User: The target is a muconolactone isomerase domain-containing protein from Corynebacterium: MSNPYLVIIRATTPDDMDPEVRADLLQRTRDMLPAGFYQVVGQRSVAGILETEDIDAWVAQLPLAPWAEVEVTALRQR

The starting binder is a nanobody, numbered sequentially along its chain: QVQLVESGGGLVQTGDSLRLSCAASGRTSSLEVMGWFRQAPGKERELVAAIFIGFDTTYYADFAKGRFTISRDNAKNMLYLRMSSLKPEDTAVYYCAAARDPGNFARARSYDYWGQGTQVTVSS

Folding the sequences together gives this model.
């Protein structure tokens, strides 16, 4: 069963990370995001609605996961 | 607390490419957005392109889309603007800018730090 989640992802990559490695991680992470994610003004974050059967697995698969803070809030149809 | 220094401006011909550079130094860890603005004689400063630190999301003014590319080198604290297919109407002083809390990132007044500017002149 797929459920909707509000997802906020904050990038915490270190300043001295290899630029090619950083660019690759960011691009692969963006490729996993569904359409409609937004740049948050401030906080070095993007945010959007994700529908998934397993939010913990989805978060764990993010290429940026070791260098990110991910907030997840379950949503319900109003 | 943040210093920005532009370089790479000059005189070029219509159709040429040019890369502007901006070196950032000081307390850069709190910056949220960097951008390029330009100001032609008698006009207000206008946004050319912006990049949000973190995910490096980019935004371009309509006149820049498809011709200009903003990018960062995080390790070197450098911001770049590659300009291609230059036109006489691109003639302006180009400024590097940065903000901690950008608000409306398209407005110059939202930016806390500014470079001295670098002149770009495009001849016909």
């Amino acid at each position: 069963m797929s459920n909707p989640y509000l997802v906020i992802i904050r990038a915490t990559t270190p300043d001295d990370m290899d630029p090619e490695v950083r660019a690759d991680l960011l691009q692969r992470t963006r490729d996993m995001l569904p359409a409609g994610f937004y740049q948050v003004v401030g906080q070095r974050s993007v945010a959007g609605i994700l529908e998934t059967e397993d939010i913990d697995a989805w978060v764990a698969q993010l290429p940026l996961a070791p260098w990110a803070e991910v907030e997840v809030t379950a949503l319900r149809q109003r | 607390q943040v210093q920005l220094v532009e370089s790479g401006g000059g005189l070029v011909q219509t159709g040429d490419s040019l890369r502007l550079s901006c070196a950032a130094s000081g307390r850069t860890s709190s910056l949220e957005v960097m951008g390029w603005f330009r100001q032609a004689p008698g006009k207000e400063r206008e946004l050319v392109a912006a990049i949000f630190i973190g995910f490096d999301t980019t935004y371009y003014a309509d006149f820049a889309k498809g011709r200009f590319t903003i990018s960062r080198d995080n390790a070197k604290n450098m911001l770049y603007l590659r300009m291609s297919s230059l036109k006489p109407e691109d003639t302006a002083v180009y400024y590097c800018a940065a903000a901690r809390d950008p608000g409306n990132f398209a407005r110059a007044r939202s930016y806390d730090y500014w470079g001295q500017g670098t002149q770009v002149t495009v001849s016909s």

How does it sit?

Expert: All structures and binding effects here are computed, not measured. The binder's CDR1 lies along the target's G42–R44 loop. In CDR2, F55 nestles among target I9, A11, V46 and L64, while D56 forms a salt bridge with target R22. CDR3 touches target V41, and framework N74 hydrogen-bonds to the backbone of target D15.

User: The first step is L31→S/F52→L/G54→D/F55→M. The backbones of L31 and G54 bond to target R44 and R22, F52 rests against target Q39, and F55 occupies that hydrophobic pocket. Is binding predicted to strengthen?

Expert: No, predicted binding weakens greatly. No reliable pose emerges, and no mutation can be singled out. The starting design remains the running best.

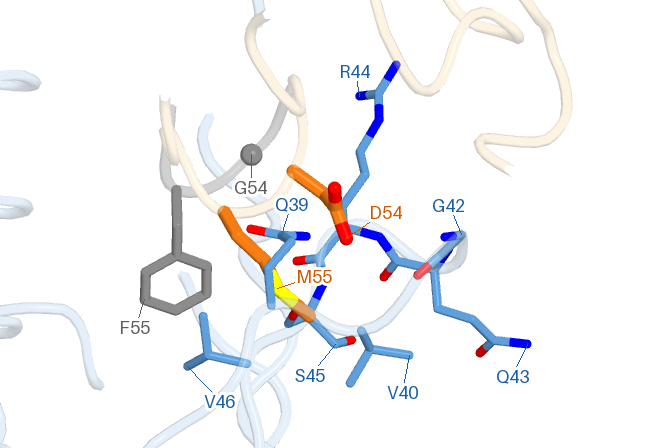
F55→M and G54→D overlaid on the earlier pose near target Q39 and R44–V46, with old side chains gray, new ones orange and target residues blue. In every panel, a dashed line is a polar contact in that particular model; the text counts only contacts that most of the models share.

User: F52 and I53 lean on target Q39 and R44. Would you expect F52→M/I53→N to destabilise the complex?

Expert: No, predicted stability stays about the same. Both replacements keep those partners. Binder E32 gains a salt bridge to R44 while other CDR1 contacts lapse, perhaps an even trade. Neither mutation is kept.

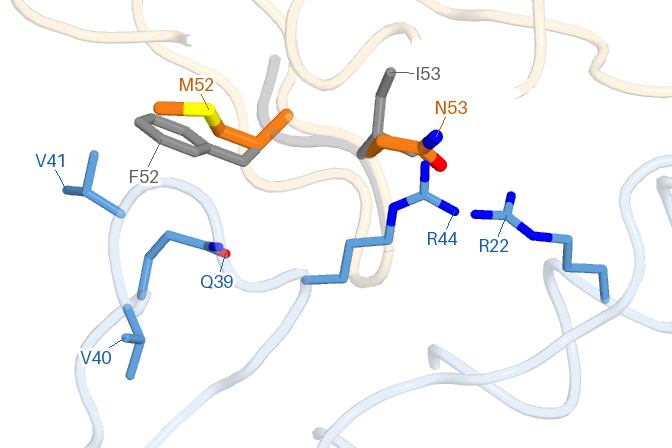
F52→M and I53→N beside target Q39 and R44.

User: S30 grazes target R44, and G54's backbone bonds to target R22. Would S30→H/G54→A give a firmer hold?

Expert: No, a far looser one is predicted, with no dependable pose. Glycine may allow a backbone shape that alanine resists, though histidine could also be responsible.

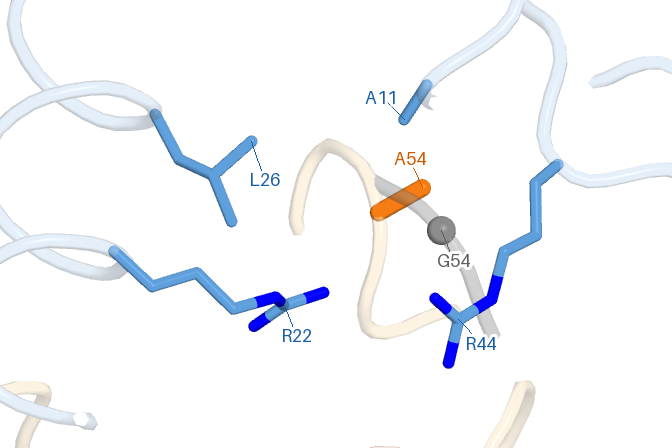
G54→A near target R22, L26 and R44.

User: Good or bad for binding: S30→V/I53→L? Both original residues touch target R44, S30 only lightly.

Expert: Good, by prediction, and this becomes the running best. V30 has no lasting target contact, L53 only skims R44, and binder S29 loses its bond to R44. Binder N74 gains a hydrogen bond to target M17's backbone. The loops may settle better, but neither mutation alone can take credit.

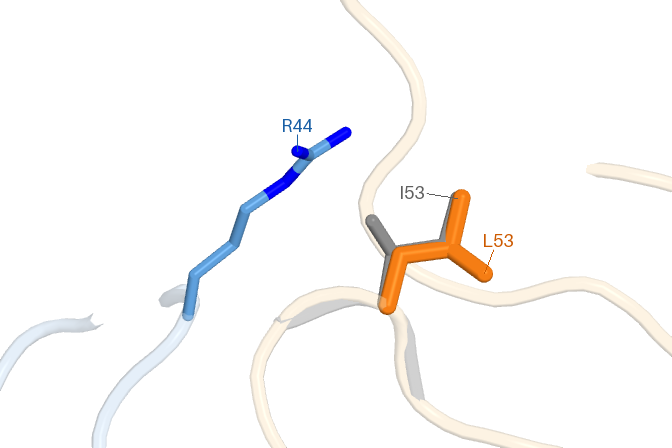
I53→L beside target R44.

User: E32 lies against target G42 and Q43 and bonds to R44's backbone. Does E32→D bring stronger predicted binding?

Expert: Yes, stronger binding is predicted, and D32 joins the running best. It hydrogen-bonds to the backbones of both G42 and R44. The shorter side chain probably positions the same carboxylate better against this loop.

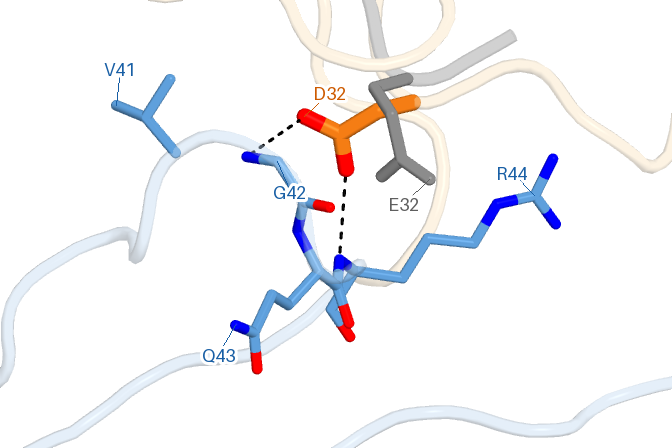
E32→D beside target G42, Q43 and R44.

User: With D32 gripping that loop and F55 in the pocket, would you expect D32→E/F55→Y to destabilise the complex?

Expert: Yes, severe destabilisation is predicted, and the pose becomes uncertain. This same design docked with E32 and F55, so suspicion falls on tyrosine, whose hydroxyl may be buried without a partner.

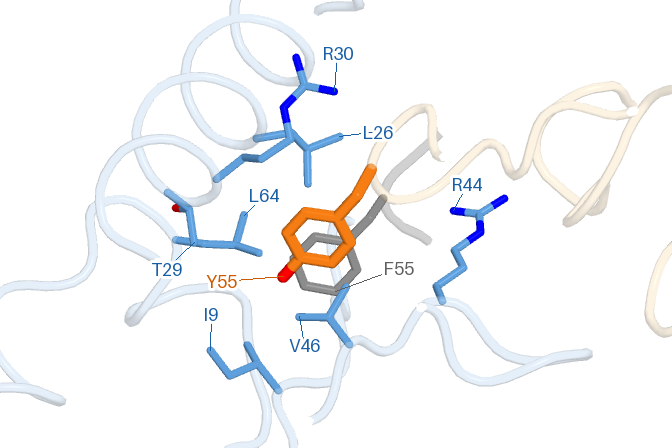
F55→Y among target I9, L26, V46 and L64.

User: Would D32→Y/T57→Q/Y59→H/R100→Y hold the target more firmly? D32 bonds to the target loop, T57 to target Q39, and Y59 and R100 brush target Q39 and G42 respectively.

Expert: No, much less firmly in the model, which finds no convincing placement. Losing the short hydrogen-bonding side chains could matter, but the effects cannot be separated.

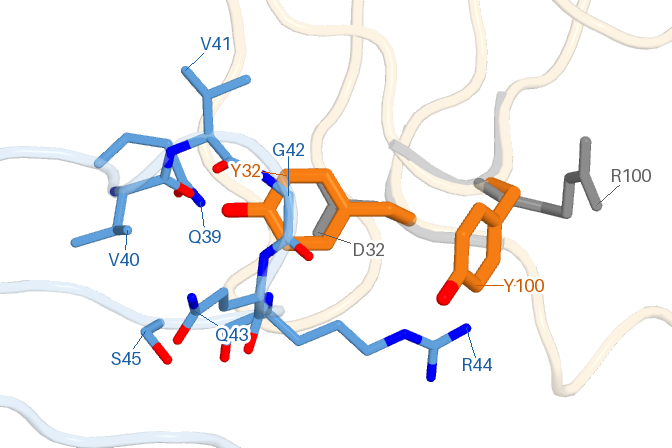
D32→Y and R100→Y overlaid on the earlier pose near target Q39–S45.

User: L31's backbone bonds to target R44, and T57 bonds to target Q39. Good or bad: L31→D/T57→D?

Expert: Very bad for predicted binding. Both aspartates make only glancing contact, those bonds vanish, and binder D32 loses its bond to R44. Nearby target arginines apparently do not make extra negative charge useful.

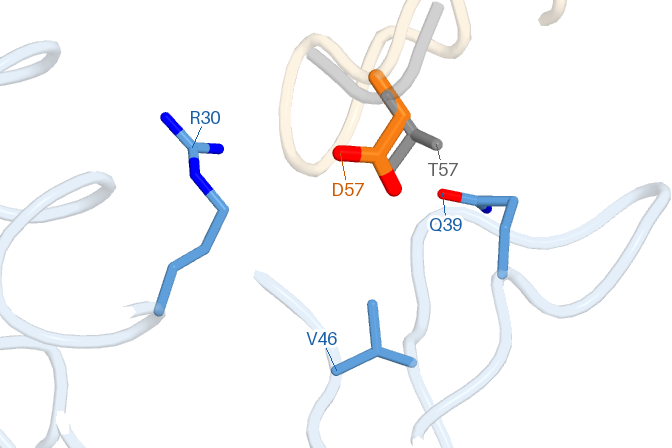
T57→D near target R30, Q39 and V46.

User: F55 contacts target I9, A11, R44–V46 and L64, and its backbone bonds to target R30. Does F55→W strengthen predicted binding?

Expert: No, predicted binding roughly matches the running best, so F55 stays. Tryptophan adds a hydrogen bond to target I9's backbone and reaches target L26, T29 and L33. The pocket accommodates it, yet the added contacts bring no clear gain.

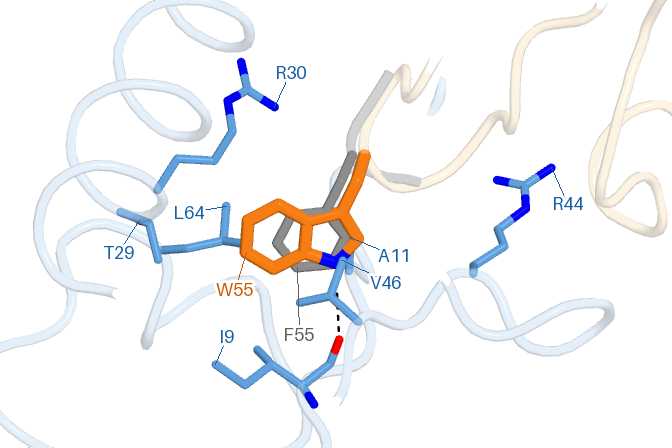
F55→W among target I9, T29, R30, V46 and L64.

User: Would you expect S29→N/L31→R/L53→F/F55→E to destabilise the complex? S29 skims target D15 and R44, the backbones of L31 and L53 bond to target R44 and R22, and F55 fills the pocket.

Expert: Yes, heavily, according to the prediction, which yields no trustworthy pose. Burying glutamate among hydrophobic residues is a plausible cause, though the other mutations may contribute.

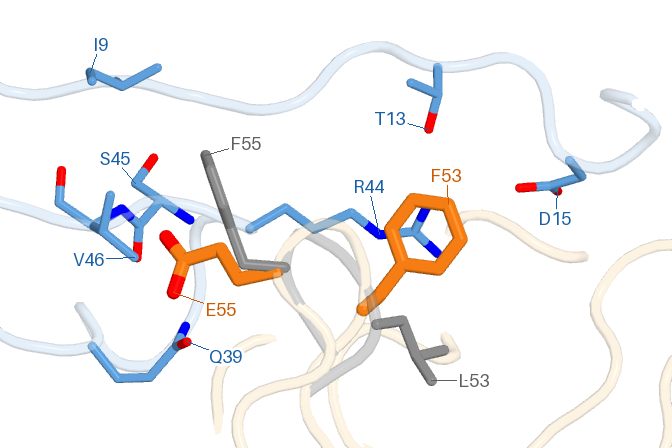
F55→E and L53→F overlaid on the earlier pose near target I9, R44 and V46.

User: V30 has no regular target partner, and P102 rests on target V41. Would V30→S/P102→R tighten the hold?

Expert: No, the predicted hold is far weaker, with no settled pose. Serine at 30 docks in the starting design, which suggests that a long, charged arginine fits poorly beside V41.

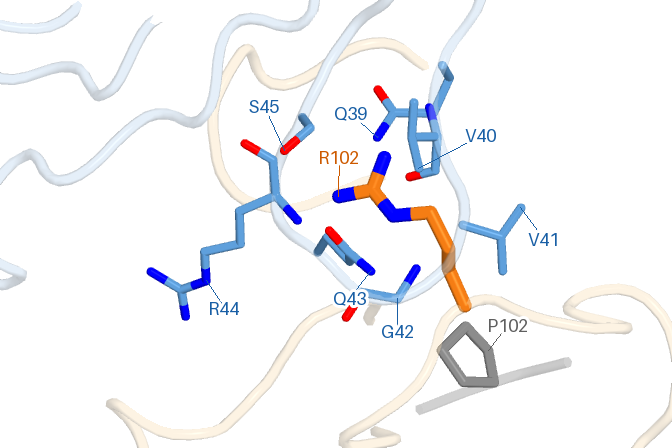
P102→R overlaid on the earlier pose near target V41 and G42.

User: Good or bad: L53→R/G54→Q/T57→Y/P102→V? The backbones of L53 and G54 bond to target R22, T57 bonds to target Q39, and P102 meets target V41.

Expert: Very bad, as modelled, and no binding arrangement is credible. Added bulk may crowd CDR2, and arginine could repel the target's arginines, but neither explanation is isolated.

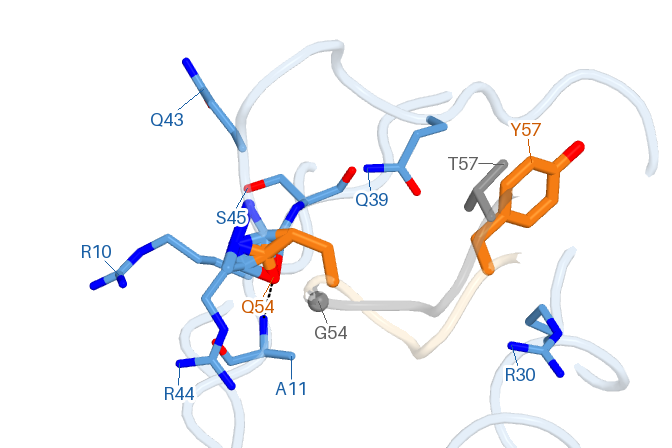
G54→Q and T57→Y near target R30, Q39 and R44.

User: F55 occupies the pocket, P102 and more faintly G103 touch target V41, and F105 has no consistent contact. Does F55→W/P102→S/G103→A/F105→L strengthen predicted binding?

Expert: Yes, it strengthens in the model, and all four mutations enter the running best. W55 again bonds to target I9's backbone, while S102 and A103 only graze V41 and L105 stays clear. Since tryptophan alone makes little difference, the CDR3 changes probably contribute, perhaps together with it. Their contacts do not explain how.

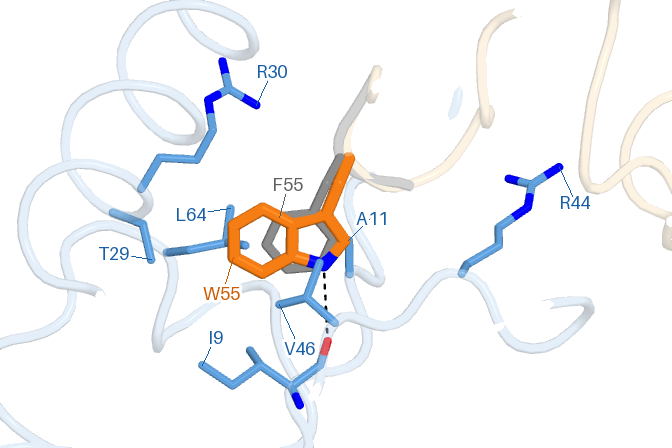
F55→W among target I9, T29, V46 and L64.

User: W55 now fills the pocket, and D56 pairs with target R22. Would you expect W55→F/D56→G to destabilise the complex?

Expert: Yes, the predicted loss is large. F55 stays in the pocket without the I9 bond, the salt bridge disappears, and binder N74 loses its bonds to target D15 and M17. Phenylalanine serves in earlier designs, so the missing charge is a likely contributor.

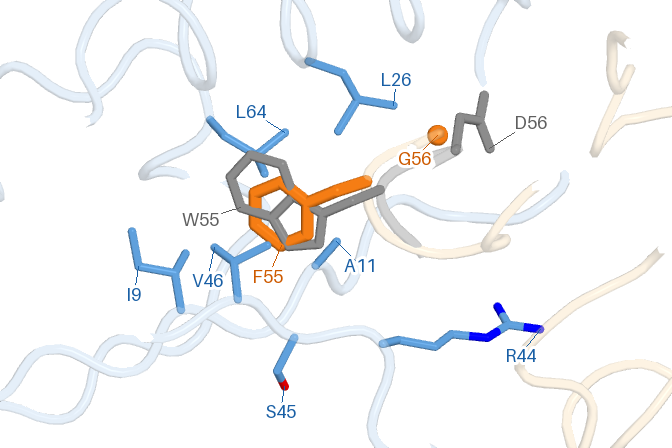
W55→F and D56→G near target I9, L26, V46 and L64.

User: L31 bonds to target R44 through its backbone. Would L31→S hold on more firmly?

Expert: No, far less firmly by prediction. Serine keeps that bond, yet binder N74 loses its bonds to target D15 and M17. Leucine's side chain may brace the binder's loops, aligning contacts elsewhere.

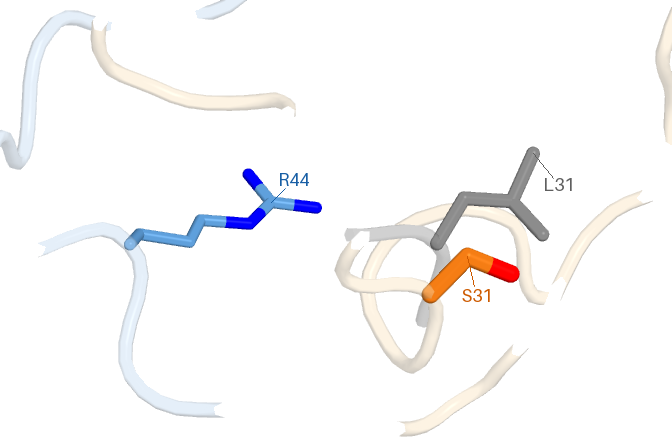
L31→S beside target R44.

User: Good or bad: L53→I/W55→F/A103→G/L105→F? L53's backbone bonds to target R22, W55 fills the pocket, A103 brushes target V41, and L105 lacks a steady partner.

Expert: Very bad for computed binding, although each restores a starting residue. I53 leans on target R44 instead, F55 lacks the I9 bond, and binder D32 and T57 lose their bonds to target R44 and Q39. A residue's value seems to depend on its neighbours.

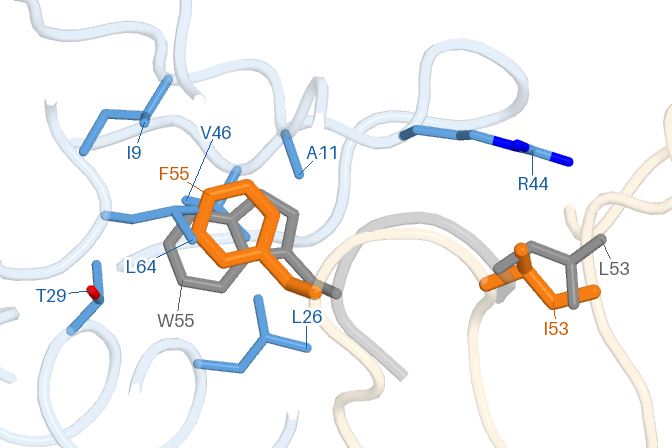
W55→F and L53→I near target I9, R44, V46 and L64.

User: Does L31→F/F52→G/G54→D/D56→E bring stronger predicted binding? L31 bonds to target R44, F52 rests against target Q39, and G54 and D56 engage target R22.

Expert: No, predicted binding drops steeply, leaving no well-defined pose. This fits a need for glycine at 54, though the accompanying mutations prevent a firm conclusion.

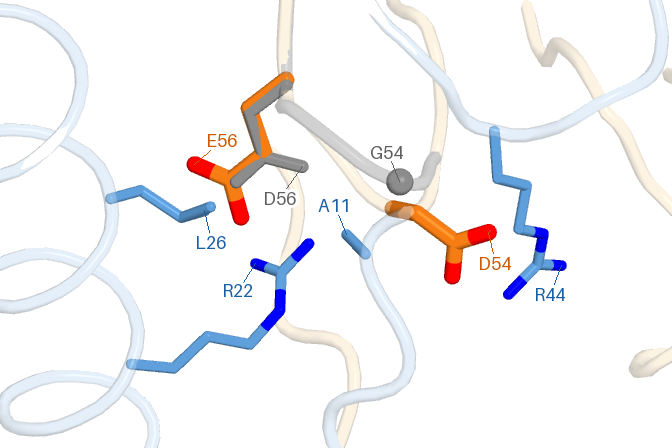
G54→D and D56→E overlaid on the earlier pose near target R22 and L26.

User: R100 only brushes target G42. Would you expect R100→I to destabilise the complex?

Expert: Yes, severely in the prediction, and no reliable pose remains. So faint a contact cannot explain that. Arginine may support CDR3's shape or help position the neighbouring CDR1.

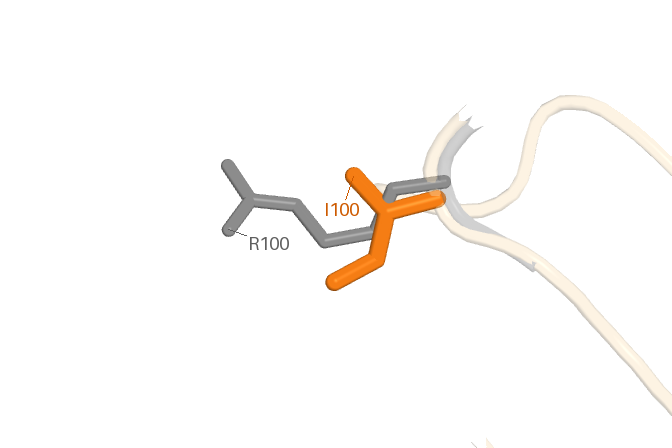
R100→I overlaid on the earlier pose, with no target residue near enough to draw.

User: Which design is best overall?

Expert: The one carrying S30→V/E32→D/I53→L/F55→W/P102→S/G103→A/F105→L. It has a confidently modelled interface and is predicted to bind far better than the start.

Its sequence is: QVQLVESGGGLVQTGDSLRLSCAASGRTSVLDVMGWFRQAPGKERELVAAIFLGWDTTYYADFAKGRFTISRDNAKNMLYLRMSSLKPEDTAVYYCAAARDSANLARARSYDYWGQGTQVTVSS

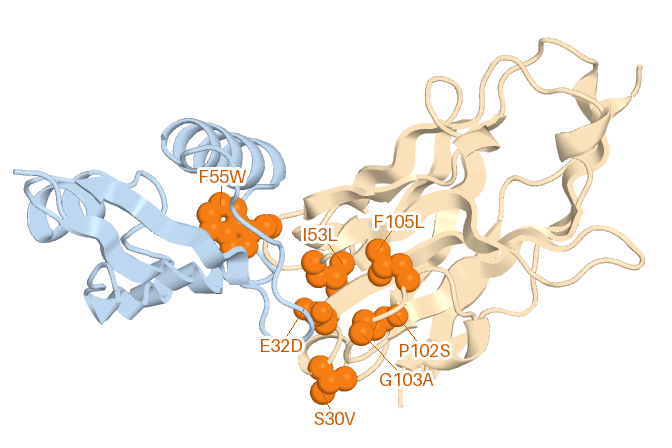
The final complex, with the target pale blue, the binder pale orange and side chains differing from the start as orange spheres.

User: What does this target want from a binder?

Expert: The predictions favor phenylalanine or tryptophan at binder position 55, filling the pocket around target I9, V46 and L64, and a short acid at 32 bonding to the backbones of target G42 and R44. Target R22 is met by D56's charge and the backbones of L53 and G54. Binder F52 and T57 cover target Q39, D101 rests against target V41, and N74 bonds to the backbones of target D15 and M17.

They also favor keeping leucine at 31 and arginine at 100, whose side chains seem to matter beyond their target contacts, along with the combined S102, A103 and L105 in CDR3. On weaker evidence, drawn from combined mutations, they argue against tyrosine or a charge at 55, any side chain at 54, removing the acid at 56, replacing T57, and arginine at 102.